# Binder variants against aq_2005 from Aquifex aeolicus

One helical phenylalanine stands out on the target, the uncharacterized Aquifex aeolicus protein aq_2005. Side chains from a loop, two strands and a helix of a 68-residue minibinder all converge on it.

Target sequence: MKWIDLKRSKIKVYGKPVKMLMKGLTAPEEHTHFLHGLLTNDIKSLKPYTFNYNLWLKQNGQPIADFFVYKIKDYYILDTEEPADFVINEFNRLKLSLKVYFEDLTPNYKHVFIYGEGAEEFVKEKFGVELSDYEIKELKEELTLRKIL

Starting binder: MEESSLLIAKFPSVEAELESGGIVTLENIFTFSVPVEDAEEVLSMASPYSTEEAREDYKEYRRYLRNN

Backbone model:
């Protein structure tokens, strides 16, 4: 198994926070529409806890950036090598009047890239996780509780 | 105030062509988005393993993604 820690930006992309009206009511999915129209892959078809690879292109077709787009229930996380403030500033201009919001999560995370022989066993044995390609597992407060015990 | 969650994602295996004309194969690819409050613990689990070559392998992986 080989590993490296990387500097990558994490950007939360979410829609209107309609907490009291969420279930059964359609808030506009403008954040999904925004990403799908801007990026090269199919964002509308992403299932919760999956991801795909995207390019952000200039009008002339030259790439500005690439992203892994993670779908986490009702919001997305963008994973990119580009500075988060650059992406957020540009996306805020491009969204016009759409109800799309961005949060820079970069300071909250460290990115670790793991691969090779034994990596799947490491993930399974240390975290109890088995994944298929393009799947995401979220480990919530249980990690913190394990520390207490 | 929102607690960050550890995210683990699995990527498909790749065969990346080097600029020199050789092939590098990356298998069992995982990425971890590790909350900074958990980073020391998670990195300590990985620290017995090699980080050699990983920077060059990652560069070729990035090149593969952009070309495919």
């Amino acid at each position: 198994m080989k590993w490296i820690d990387l500097k990558r930006s994490k950007i939360k992309v979410y829609g209107k926070p309609v907490k009291m009206l969420m279930k059964g009511l359609t808030a506009p999915e403008e954040h999904t529409h925004f990403l799908h129209g801007l990026l090269t892959n199919d964002i509308k078809s992403l299932k919760p806890y999956t991801f795909n690879y995207n390019l952000w292109l200039k009008q002339n077709g030259q790439p500005i950036a690439d992203f892994f787009v993670y779908k986490i229930k009702d919001y997305y996380i963008l994973d990119t090598e580009e500075p988060a403030d650059f992406v957020i500033n540009e996306f805020n201009r491009l969204k016009l009047s759409l109800k799309v919001y961005f949060e820079d999560l970069t300071p909250n995370y460290k990115h670790v890239f793991i691969y090779g022989e034994g990596a799947e066993e490491f993930v399974k044995e240390k975290f109890g996780v088995e994944l298929s390609d393009y799947e995401i597992k979220e480990l919530k407060e249980e990690l913190t509780l394990r520390k207490i015990l | 105030m929102e607690e960050s969650s550890l995210l683990i994602a699995k990527f498909p295996s790749v065969e990346a062509e080097l600029e020199s004309g050789g092939i590098v194969t990356l298998e069992n690819i995982f990425t971890f988005s590790v909350p900074v409050e958990d980073a020391e613990e998670v990195l300590s689990m990985a620290s017995p393993y090699s980080t050699e070559e990983a920077r060059e392998d990652y560069k070729e992986y990035r090149r593969y993604l952009r070309n495919n």

That residue is target Phe127, and nearby the binder's strands pair with the target's backbone. Structures and outcomes here all come from computation, not from an assay. Each candidate changes the running best binder, initially the starting design, and is compared with it.

## Candidate 1: p.Leu7Ile, p.Leu43Lys, p.Met45Leu, p.Asp57Glu

Binder Leu7 rests against target Ile136 and Glu138. Binder Leu43, Met45 and Asp57 touch target Trp3, Phe127 and Lys2, respectively.

Incorporating these changes is predicted to leave affinity about the same. Binder Ile7 shifts to target Tyr70, and the new lysine pairs with target Asp5. The new leucine loses target Phe127, while the glutamate keeps aspartate's partners. Gains and losses may cancel.

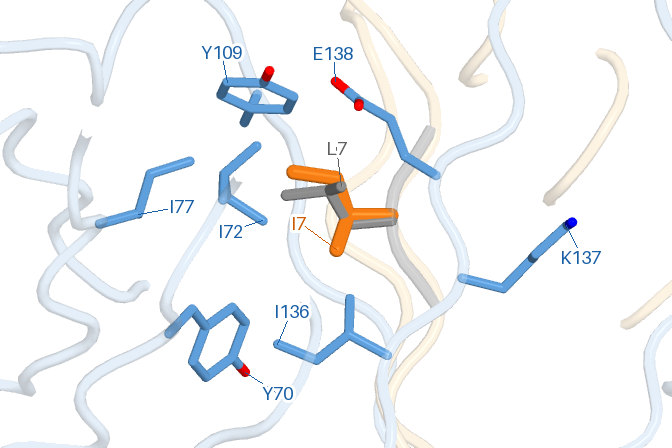
The p.Leu7Ile site, with the old side chain gray, the new one orange, and target residues including Tyr70, Ile136 and Glu138 blue. In every panel, a dashed line is a polar contact in that particular model; the text goes by what most predictions agree on, which may be fewer bonds.

## Candidate 2: p.Met45Leu, p.Tyr49Phe, p.Arg55Tyr, p.Tyr61Arg

Binder Met45 spans target Phe122, Lys126 and Phe127. Binder Tyr49, Arg55 and Tyr61 meet target Met1, Ile4 and Phe113, respectively.

The computed outcome is no real change in binding. Binder Leu45 keeps target Phe127, and binder Phe49 picks up target Phe122. Binder Tyr55 has no steady partner, and the new arginine approaches the like-charged target Lys2. The contacts do not explain why this costs so little.

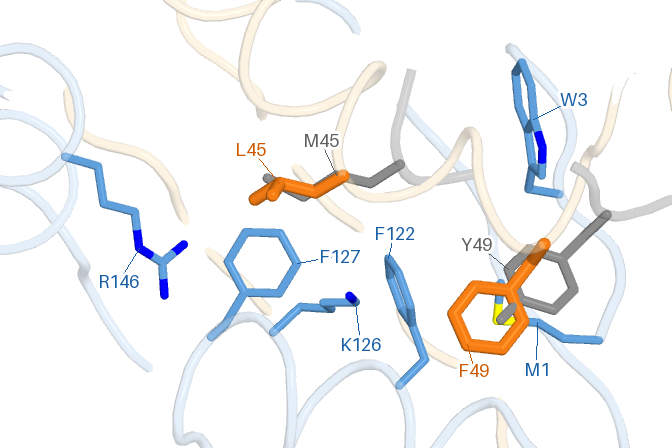
Changes p.Met45Leu and p.Tyr49Phe with target Met1, Phe122 and Phe127.

## Candidate 3: p.Glu2Asn, p.Glu3Arg, p.Ile29Tyr, p.Thr31Leu

Binder Thr31 hydrogen-bonds to target Tyr70 and, like binder Ile29, touches target Phe113. Binder Glu3 sits near target Glu141, and binder Glu2 has no steady partner.

Looking at these changes, the predicted verdict is unfavorable. Binder Arg3 pairs with target Glu141 and binder Tyr29 adds target Tyr115, but binder Leu31 loses the hydrogen bond and target Phe113. Removing a polar group from this strand may outweigh the gains.

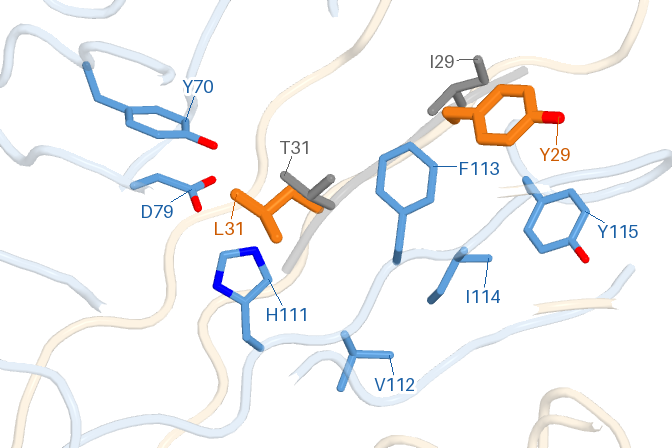
Changes p.Thr31Leu and p.Ile29Tyr with target Tyr70, His111, Phe113 and Tyr115.

## Candidate 4: p.Leu6Tyr, p.Leu26Trp, p.Glu27His, p.Thr51Leu

Binder Leu6 lies against target Phe127 and Leu139, and binder Leu26 against target Phe113 and Tyr115. Binder Glu27 shares a backbone bond with target Gly116, and binder Thr51 grazes target Trp3.

Changes logged, and predicted affinity worsens. Binder Tyr6 stops packing against target Leu139, and binder Trp26 leaves target Phe113. The larger rings may fit these leucine sites poorly, despite added contacts from binder His27 and Leu51.

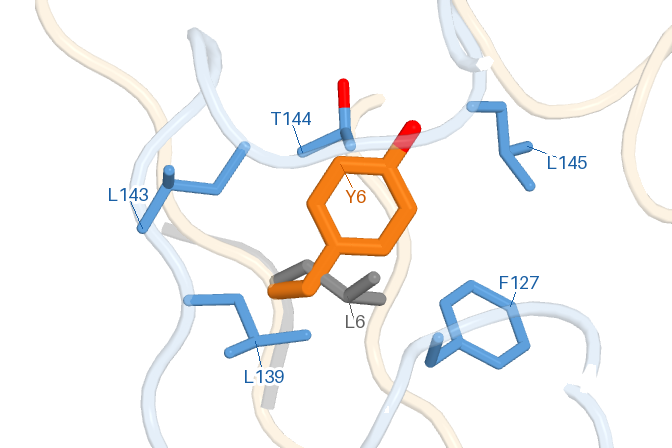
Change p.Leu6Tyr with target Phe127, Leu139, Thr144 and Leu145.

## Candidate 5: p.Val34Tyr, p.Glu52Asp, p.Leu65Val, p.Arg66His

Binder Val34 touches target Lys110, while binder Glu52 has no steady partner. On the binder's second helix, Leu65 covers target Tyr53 and Phe68, and Arg66 pairs with target Asp66 and Glu81.

With these changes in place, the modelled binder plausibly binds worse. Binder Tyr34 reaches target Phe127, but the helix loses target Phe68 and the arginine's salt bridges, a possible source of the decline.

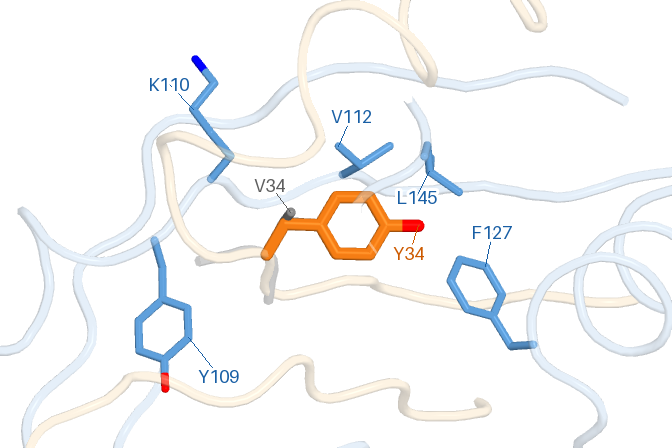
Change p.Val34Tyr with target Lys110, Phe127 and Leu145.

## Candidate 6: p.Lys10Phe, p.Phe32Met, p.Ala39Asp, p.Ala54Ile

Binder Lys10 forms a salt bridge with target Asp133, and binder Phe32 sits among target Ile114, Val123 and Phe127. The two alanines lie by target Lys110 and Tyr115.

The changes render the binder less sticky in the prediction. Binder Phe10 cannot keep the salt bridge, and binder Met32 trades target Val123 for Val112. Binder Asp39 and Ile54 add contacts, perhaps too little to offset the lost charge pair.

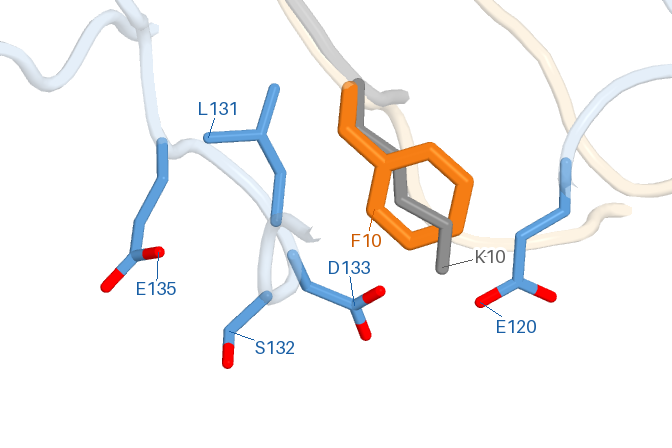
Change p.Lys10Phe with target Leu131, Ser132 and Asp133.

## Candidate 7: p.Glu3Lys, p.Ser5Lys, p.Thr31His, p.Met45Leu

Binder Glu3 faces the like-charged target Glu141. Binder Ser5 and Thr31 hydrogen-bond to target Glu138 and Tyr70, respectively, and binder Met45 leans on the target's Phe127 helix.

Incorporating these changes is predicted to boost affinity, and all carry forward. Binder His31 hydrogen-bonds to target His111 and touches target Phe68 and Phe113, so a polar ring may suit this aromatic patch. Binder Lys3 removes a likely repulsion, while Lys5 and Leu45 preserve the binder's packing. No single change can take the credit.

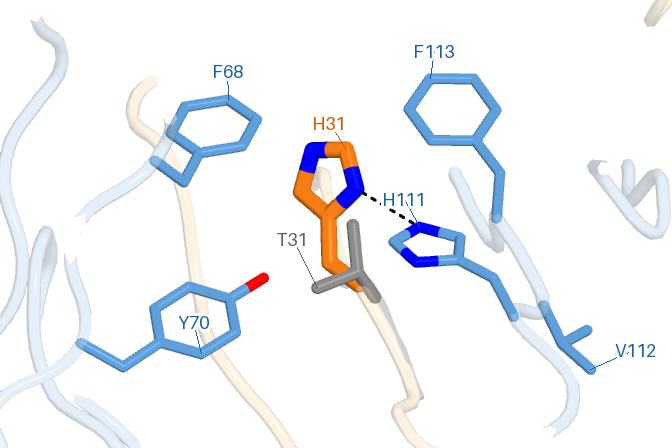
Change p.Thr31His with target Phe68, Tyr70, His111 and Phe113.

## Candidate 8: p.Leu7Ile

Leu7, on the binder's first strand, now contacts target Ile72, Ile136 and Glu138.

The computed outcome is a loss of binding. Isoleucine only skims this surface, probably because branching nearer the backbone alters its reach. The same change appears in neutral candidate 1, but with other changes and a different parent.

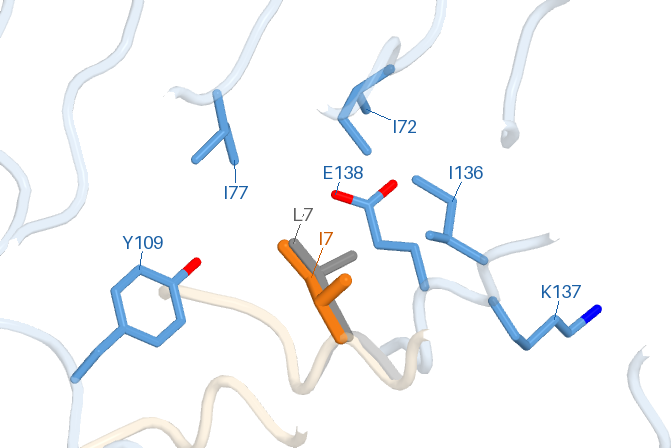
Change p.Leu7Ile with target Ile72, Ile136 and Glu138.

## Candidate 9: p.Phe32Leu

Phe32, on the binder's fourth strand, nestles among target Val112, Ile114, Val123 and Phe127.

Looking at p.Phe32Leu, the predicted verdict is favorable, making this the running best. Leucine keeps target Ile114, Phe127 and the backbone bond to Val112, while binder Tyr58 gains a hydrogen bond to target Glu81. A smaller side chain may ease the fit, though the reduced local contact does not itself explain the gain.

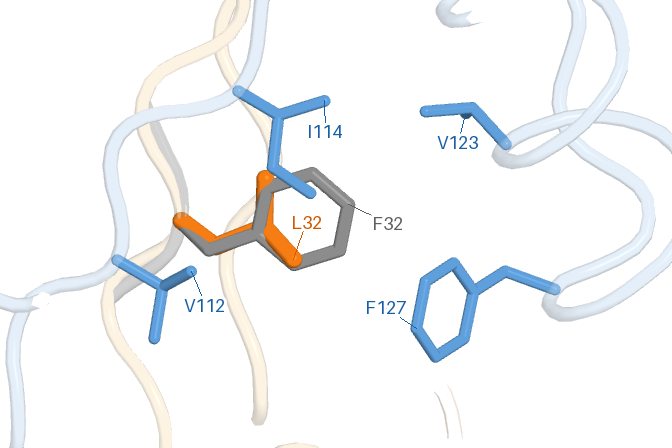
Change p.Phe32Leu with target Val112, Ile114, Val123 and Phe127.

## Candidate 10: p.Leu32Phe, p.Ser33Ile, p.Leu43Lys, p.Asp57Glu

Binder Leu32 touches target Ile114 and Phe127, and binder Leu43 touches target Trp3. Binder Ser33 and Asp57 hydrogen-bond to target Lys10 and Tyr115, respectively.

With these changes in place, the binder is expected to bind far worse. Binder Phe32 regains target Val123, and binder Ile33 trades a hydrogen bond for packing. The new lysine leaves target Trp3 for Asp5, and the glutamate pairs with target Lys2. Uncovering the tryptophan may hurt, since the same lysine keeps that contact in neutral candidate 1.

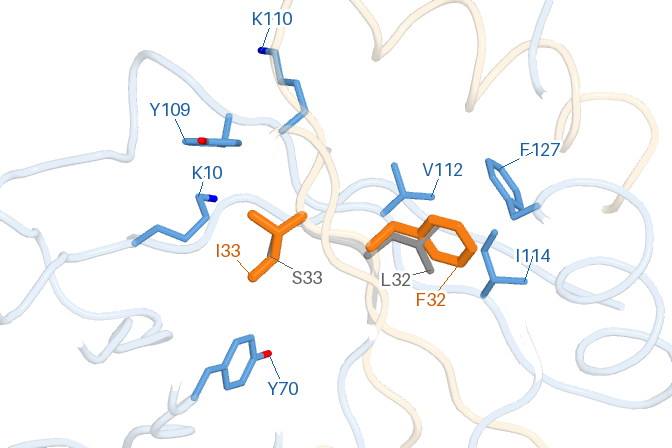
Changes p.Leu32Phe and p.Ser33Ile with target Lys10, Tyr70, Ile114 and Phe127.

## Candidate 11: p.Ser4Pro, p.Phe30Tyr, p.Leu32Phe, p.Asp57Glu

Binder Phe30 lies along target Ala119, Glu120 and Val123. Binder Ser4, Leu32 and Asp57 touch target Tyr109, Phe127 and Tyr115, respectively.

The changes render the modelled binder less sticky. Binder Tyr30 keeps the same partners, while binder Pro4, Phe32 and Glu57 add target Asn108, Val123 and Lys2, respectively. These contacts offer no clear reason for the loss.

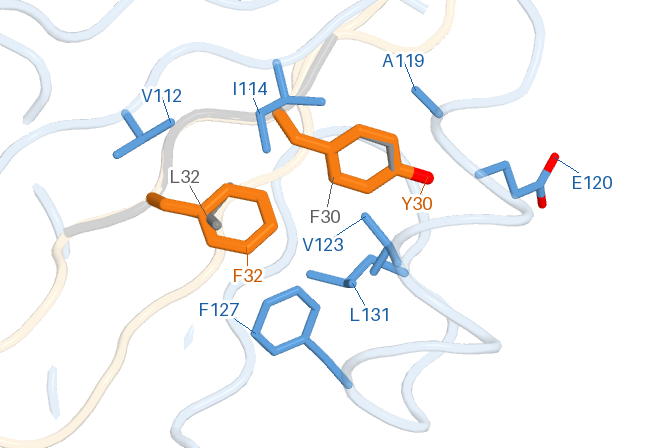
Changes p.Phe30Tyr and p.Leu32Phe with target Ile114, Glu120, Val123 and Phe127.

## Candidate 12: p.Phe11Ala, p.Glu27Pro, p.Leu32Phe, p.Ser33Ile

Binder Phe11 rests on target Phe51 and Phe68, and binder Glu27 bonds through its backbone to target Gly116. Binder Leu32 touches target Phe127, and binder Ser33 hydrogen-bonds to target Lys10.

Changes logged, and predicted affinity improves, so all carry forward. Binder Pro27 keeps its backbone bond and settles against target Gly116, while binder Ala11 hardly reaches the target. Binder Phe32 regains target Val123, and binder Ile33 meets target Lys10, Tyr70 and Tyr109. That pair also occurs in candidate 10, so the accompanying changes seem to matter. Proline may stiffen its loop, or alanine may relieve crowding.

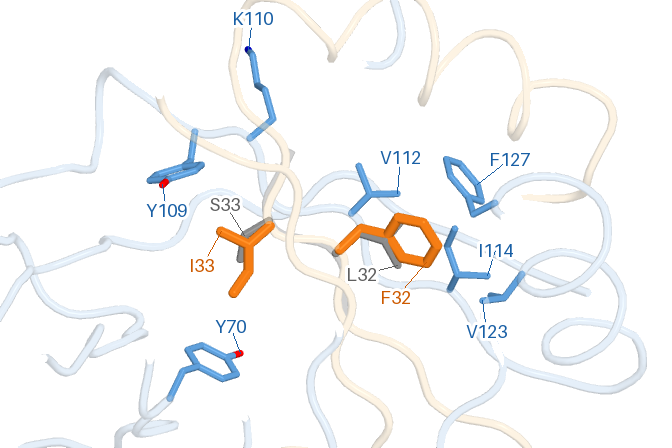
Changes p.Leu32Phe and p.Ser33Ile with target Tyr70, Tyr109, Val123 and Phe127.

## Candidate 13: p.Phe30Tyr

Binder Phe30 pairs its backbone with target Ile114 and lies against target Ala119, Glu120 and Val123.

Incorporating p.Phe30Tyr is not expected to alter affinity appreciably, and the running best stays. Tyrosine makes the same contacts, which suggests that the ring does the work and the hydroxyl adds little.

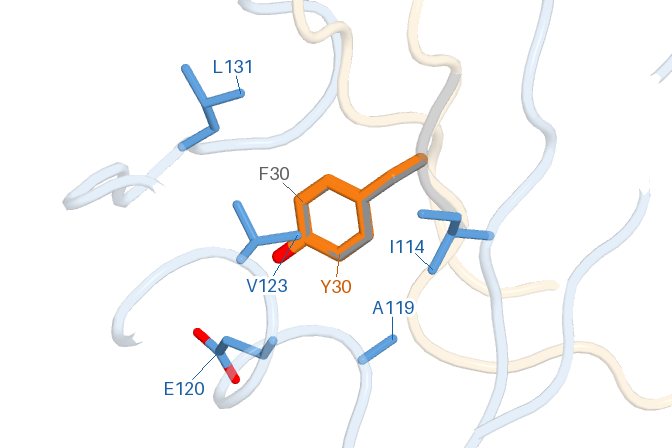
Change p.Phe30Tyr with target Ala119, Glu120 and Val123.

## Candidate 14: p.Glu41Tyr

Glu41, on the binder's first helix, touches target Leu143 and Lys147.

The computed outcome is no real change in binding, so glutamate stays. Tyrosine keeps both partners and adds target Arg146. Contact with such a long, flexible side chain may be worth little.

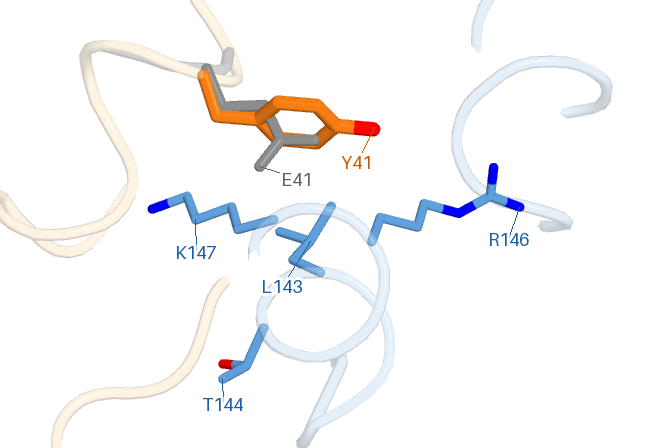
Change p.Glu41Tyr with target Leu143, Arg146 and Lys147.

## Candidate 15: p.Leu7Tyr, p.Ala9Lys, p.Glu41Phe, p.Ser50Thr

Binder Leu7 meets target Ile72, Ile136 and Glu138, and binder Ala9 meets target Phe51 and Tyr70. Binder Glu41 touches target Leu143, and binder Ser50 shares a backbone bond with target Trp3.

Looking at this set, the predicted verdict is strongly unfavorable. Binder Tyr7 adds a hydrogen bond to target Glu138, and binder Phe41 keeps the old partners. However, binder Lys9 puts an unpaired charge among hydrophobic residues, and binder Thr50 loses the backbone bond. Either could be costly.

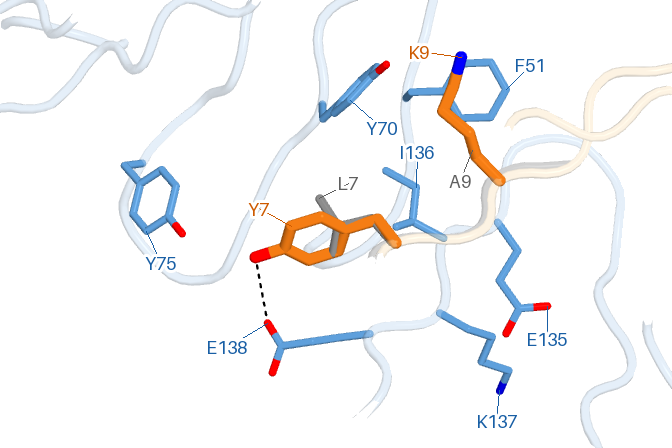
Changes p.Leu7Tyr and p.Ala9Lys with target Phe51, Tyr70, Ile136 and Glu138.

## Candidate 16: p.Phe30Tyr, p.Phe32Leu, p.Ser47Ala, p.Glu53Gly

Binder Phe30 and Phe32 share target Val123. Binder Ser47 brushes target Trp3, and binder Glu53 pairs with target Lys2.

With these changes in place, the modelled binder plausibly binds about the same, and none is kept. Binder Tyr30 holds its contacts, Leu32 leaves target Val123, and Gly53 loses the salt bridge. Leucine's earlier benefit may be offset here, or may depend on its surroundings.

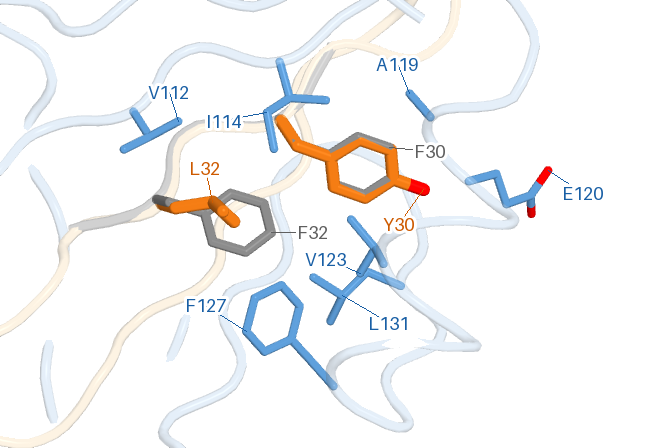
Changes p.Phe30Tyr and p.Phe32Leu with target Val112, Ile114, Val123 and Phe127.

## Candidate 17: p.Pro12Ile, p.Ile33Trp, p.Asp38Tyr, p.Tyr49Leu

Binder Ile33 sits among target Lys10, Tyr70 and Tyr109, and binder Tyr49 engages target Met1, Trp3 and Phe122. Binder Pro12 and Asp38 touch target Tyr134 and Leu143, respectively.

The changes render the binder far less sticky in the prediction. Binder Ile12 keeps its neighbors, and binder Tyr38 finds new ones. Binder Trp33 extends to target Ile77, Asp79 and His111, possibly crowding the strand, while binder Leu49 nearly disengages. Both may contribute.

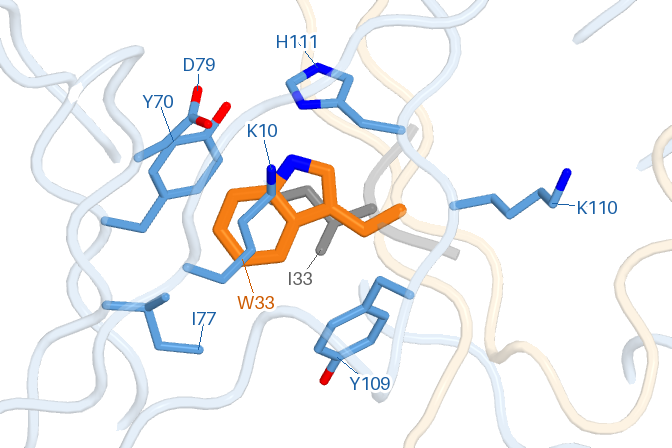
Change p.Ile33Trp with target Tyr70, Ile77, Asp79 and His111.

## Candidate 18: p.Asn28Thr, p.His31Phe, p.Ile33Tyr, p.Ala54Trp

Binder Asn28 and His31 hydrogen-bond to target Gly116 and His111, respectively. Binder Ile33 touches target Tyr70, and binder Ala54 touches target Ile4 and Tyr115.

Changes logged, and predicted affinity worsens. Binder Thr28 still bonds to target Gly116, binder Tyr33 hydrogen-bonds to target Tyr70 and Asp79, and binder Trp54 broadens its packing. Binder Phe31, though, loses target His111. That loss or the added bulk may be responsible.

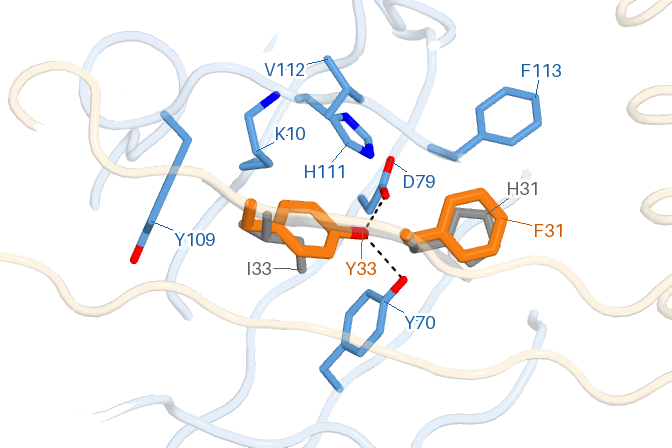
Changes p.Ile33Tyr and p.His31Phe with target Tyr70, Asp79, His111 and Phe113.

## The final design

Candidate 12 is the overall best, predicted to bind far better than the start. It carries p.Glu3Lys, p.Ser5Lys, p.Phe11Ala, p.Glu27Pro, p.Thr31His, p.Ser33Ile and p.Met45Leu, and its interface is modelled with confidence.

Final binder: MEKSKLLIAKAPSVEAELESGGIVTLPNIFHFIVPVEDAEEVLSLASPYSTEEAREDYKEYRRYLRNN

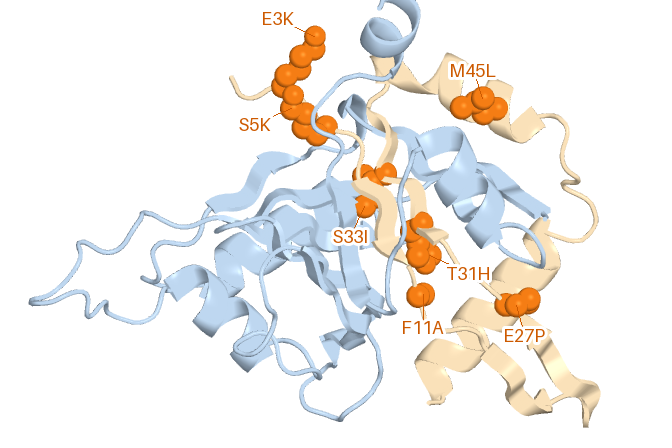
The final complex, with the target pale blue, the binder pale orange and side chains that differ from the start as orange spheres.

## What this target wants from a binder

The predictions favor strands that pair with the target's backbone, around Lys110 to Gly116 and Tyr134 to Leu139, while binder positions 6, 8, 32, 42 and 45 surround target Phe127 with hydrophobic side chains. Isolated binder changes support leucine over isoleucine at 7, phenylalanine or tyrosine at 30, and glutamate or tyrosine at 41. At 32, leucine wins when tested alone, although the best design carries phenylalanine.

Grouped changes give less certain guidance. On the binder, the predictions lean toward histidine at 31 facing target His111, lysine at 10 facing target Asp133, proline at 27 and a moderately sized side chain at 33. They also favor keeping binder Leu43, Tyr49 and Ser50 against target Trp3.

Features to avoid, because they accompany predicted losses, are lysine at binder position 9, purely nonpolar residues at 31, and large rings at 6, 26 or 33. Added contacts alone are a poor guide to predicted affinity at this site.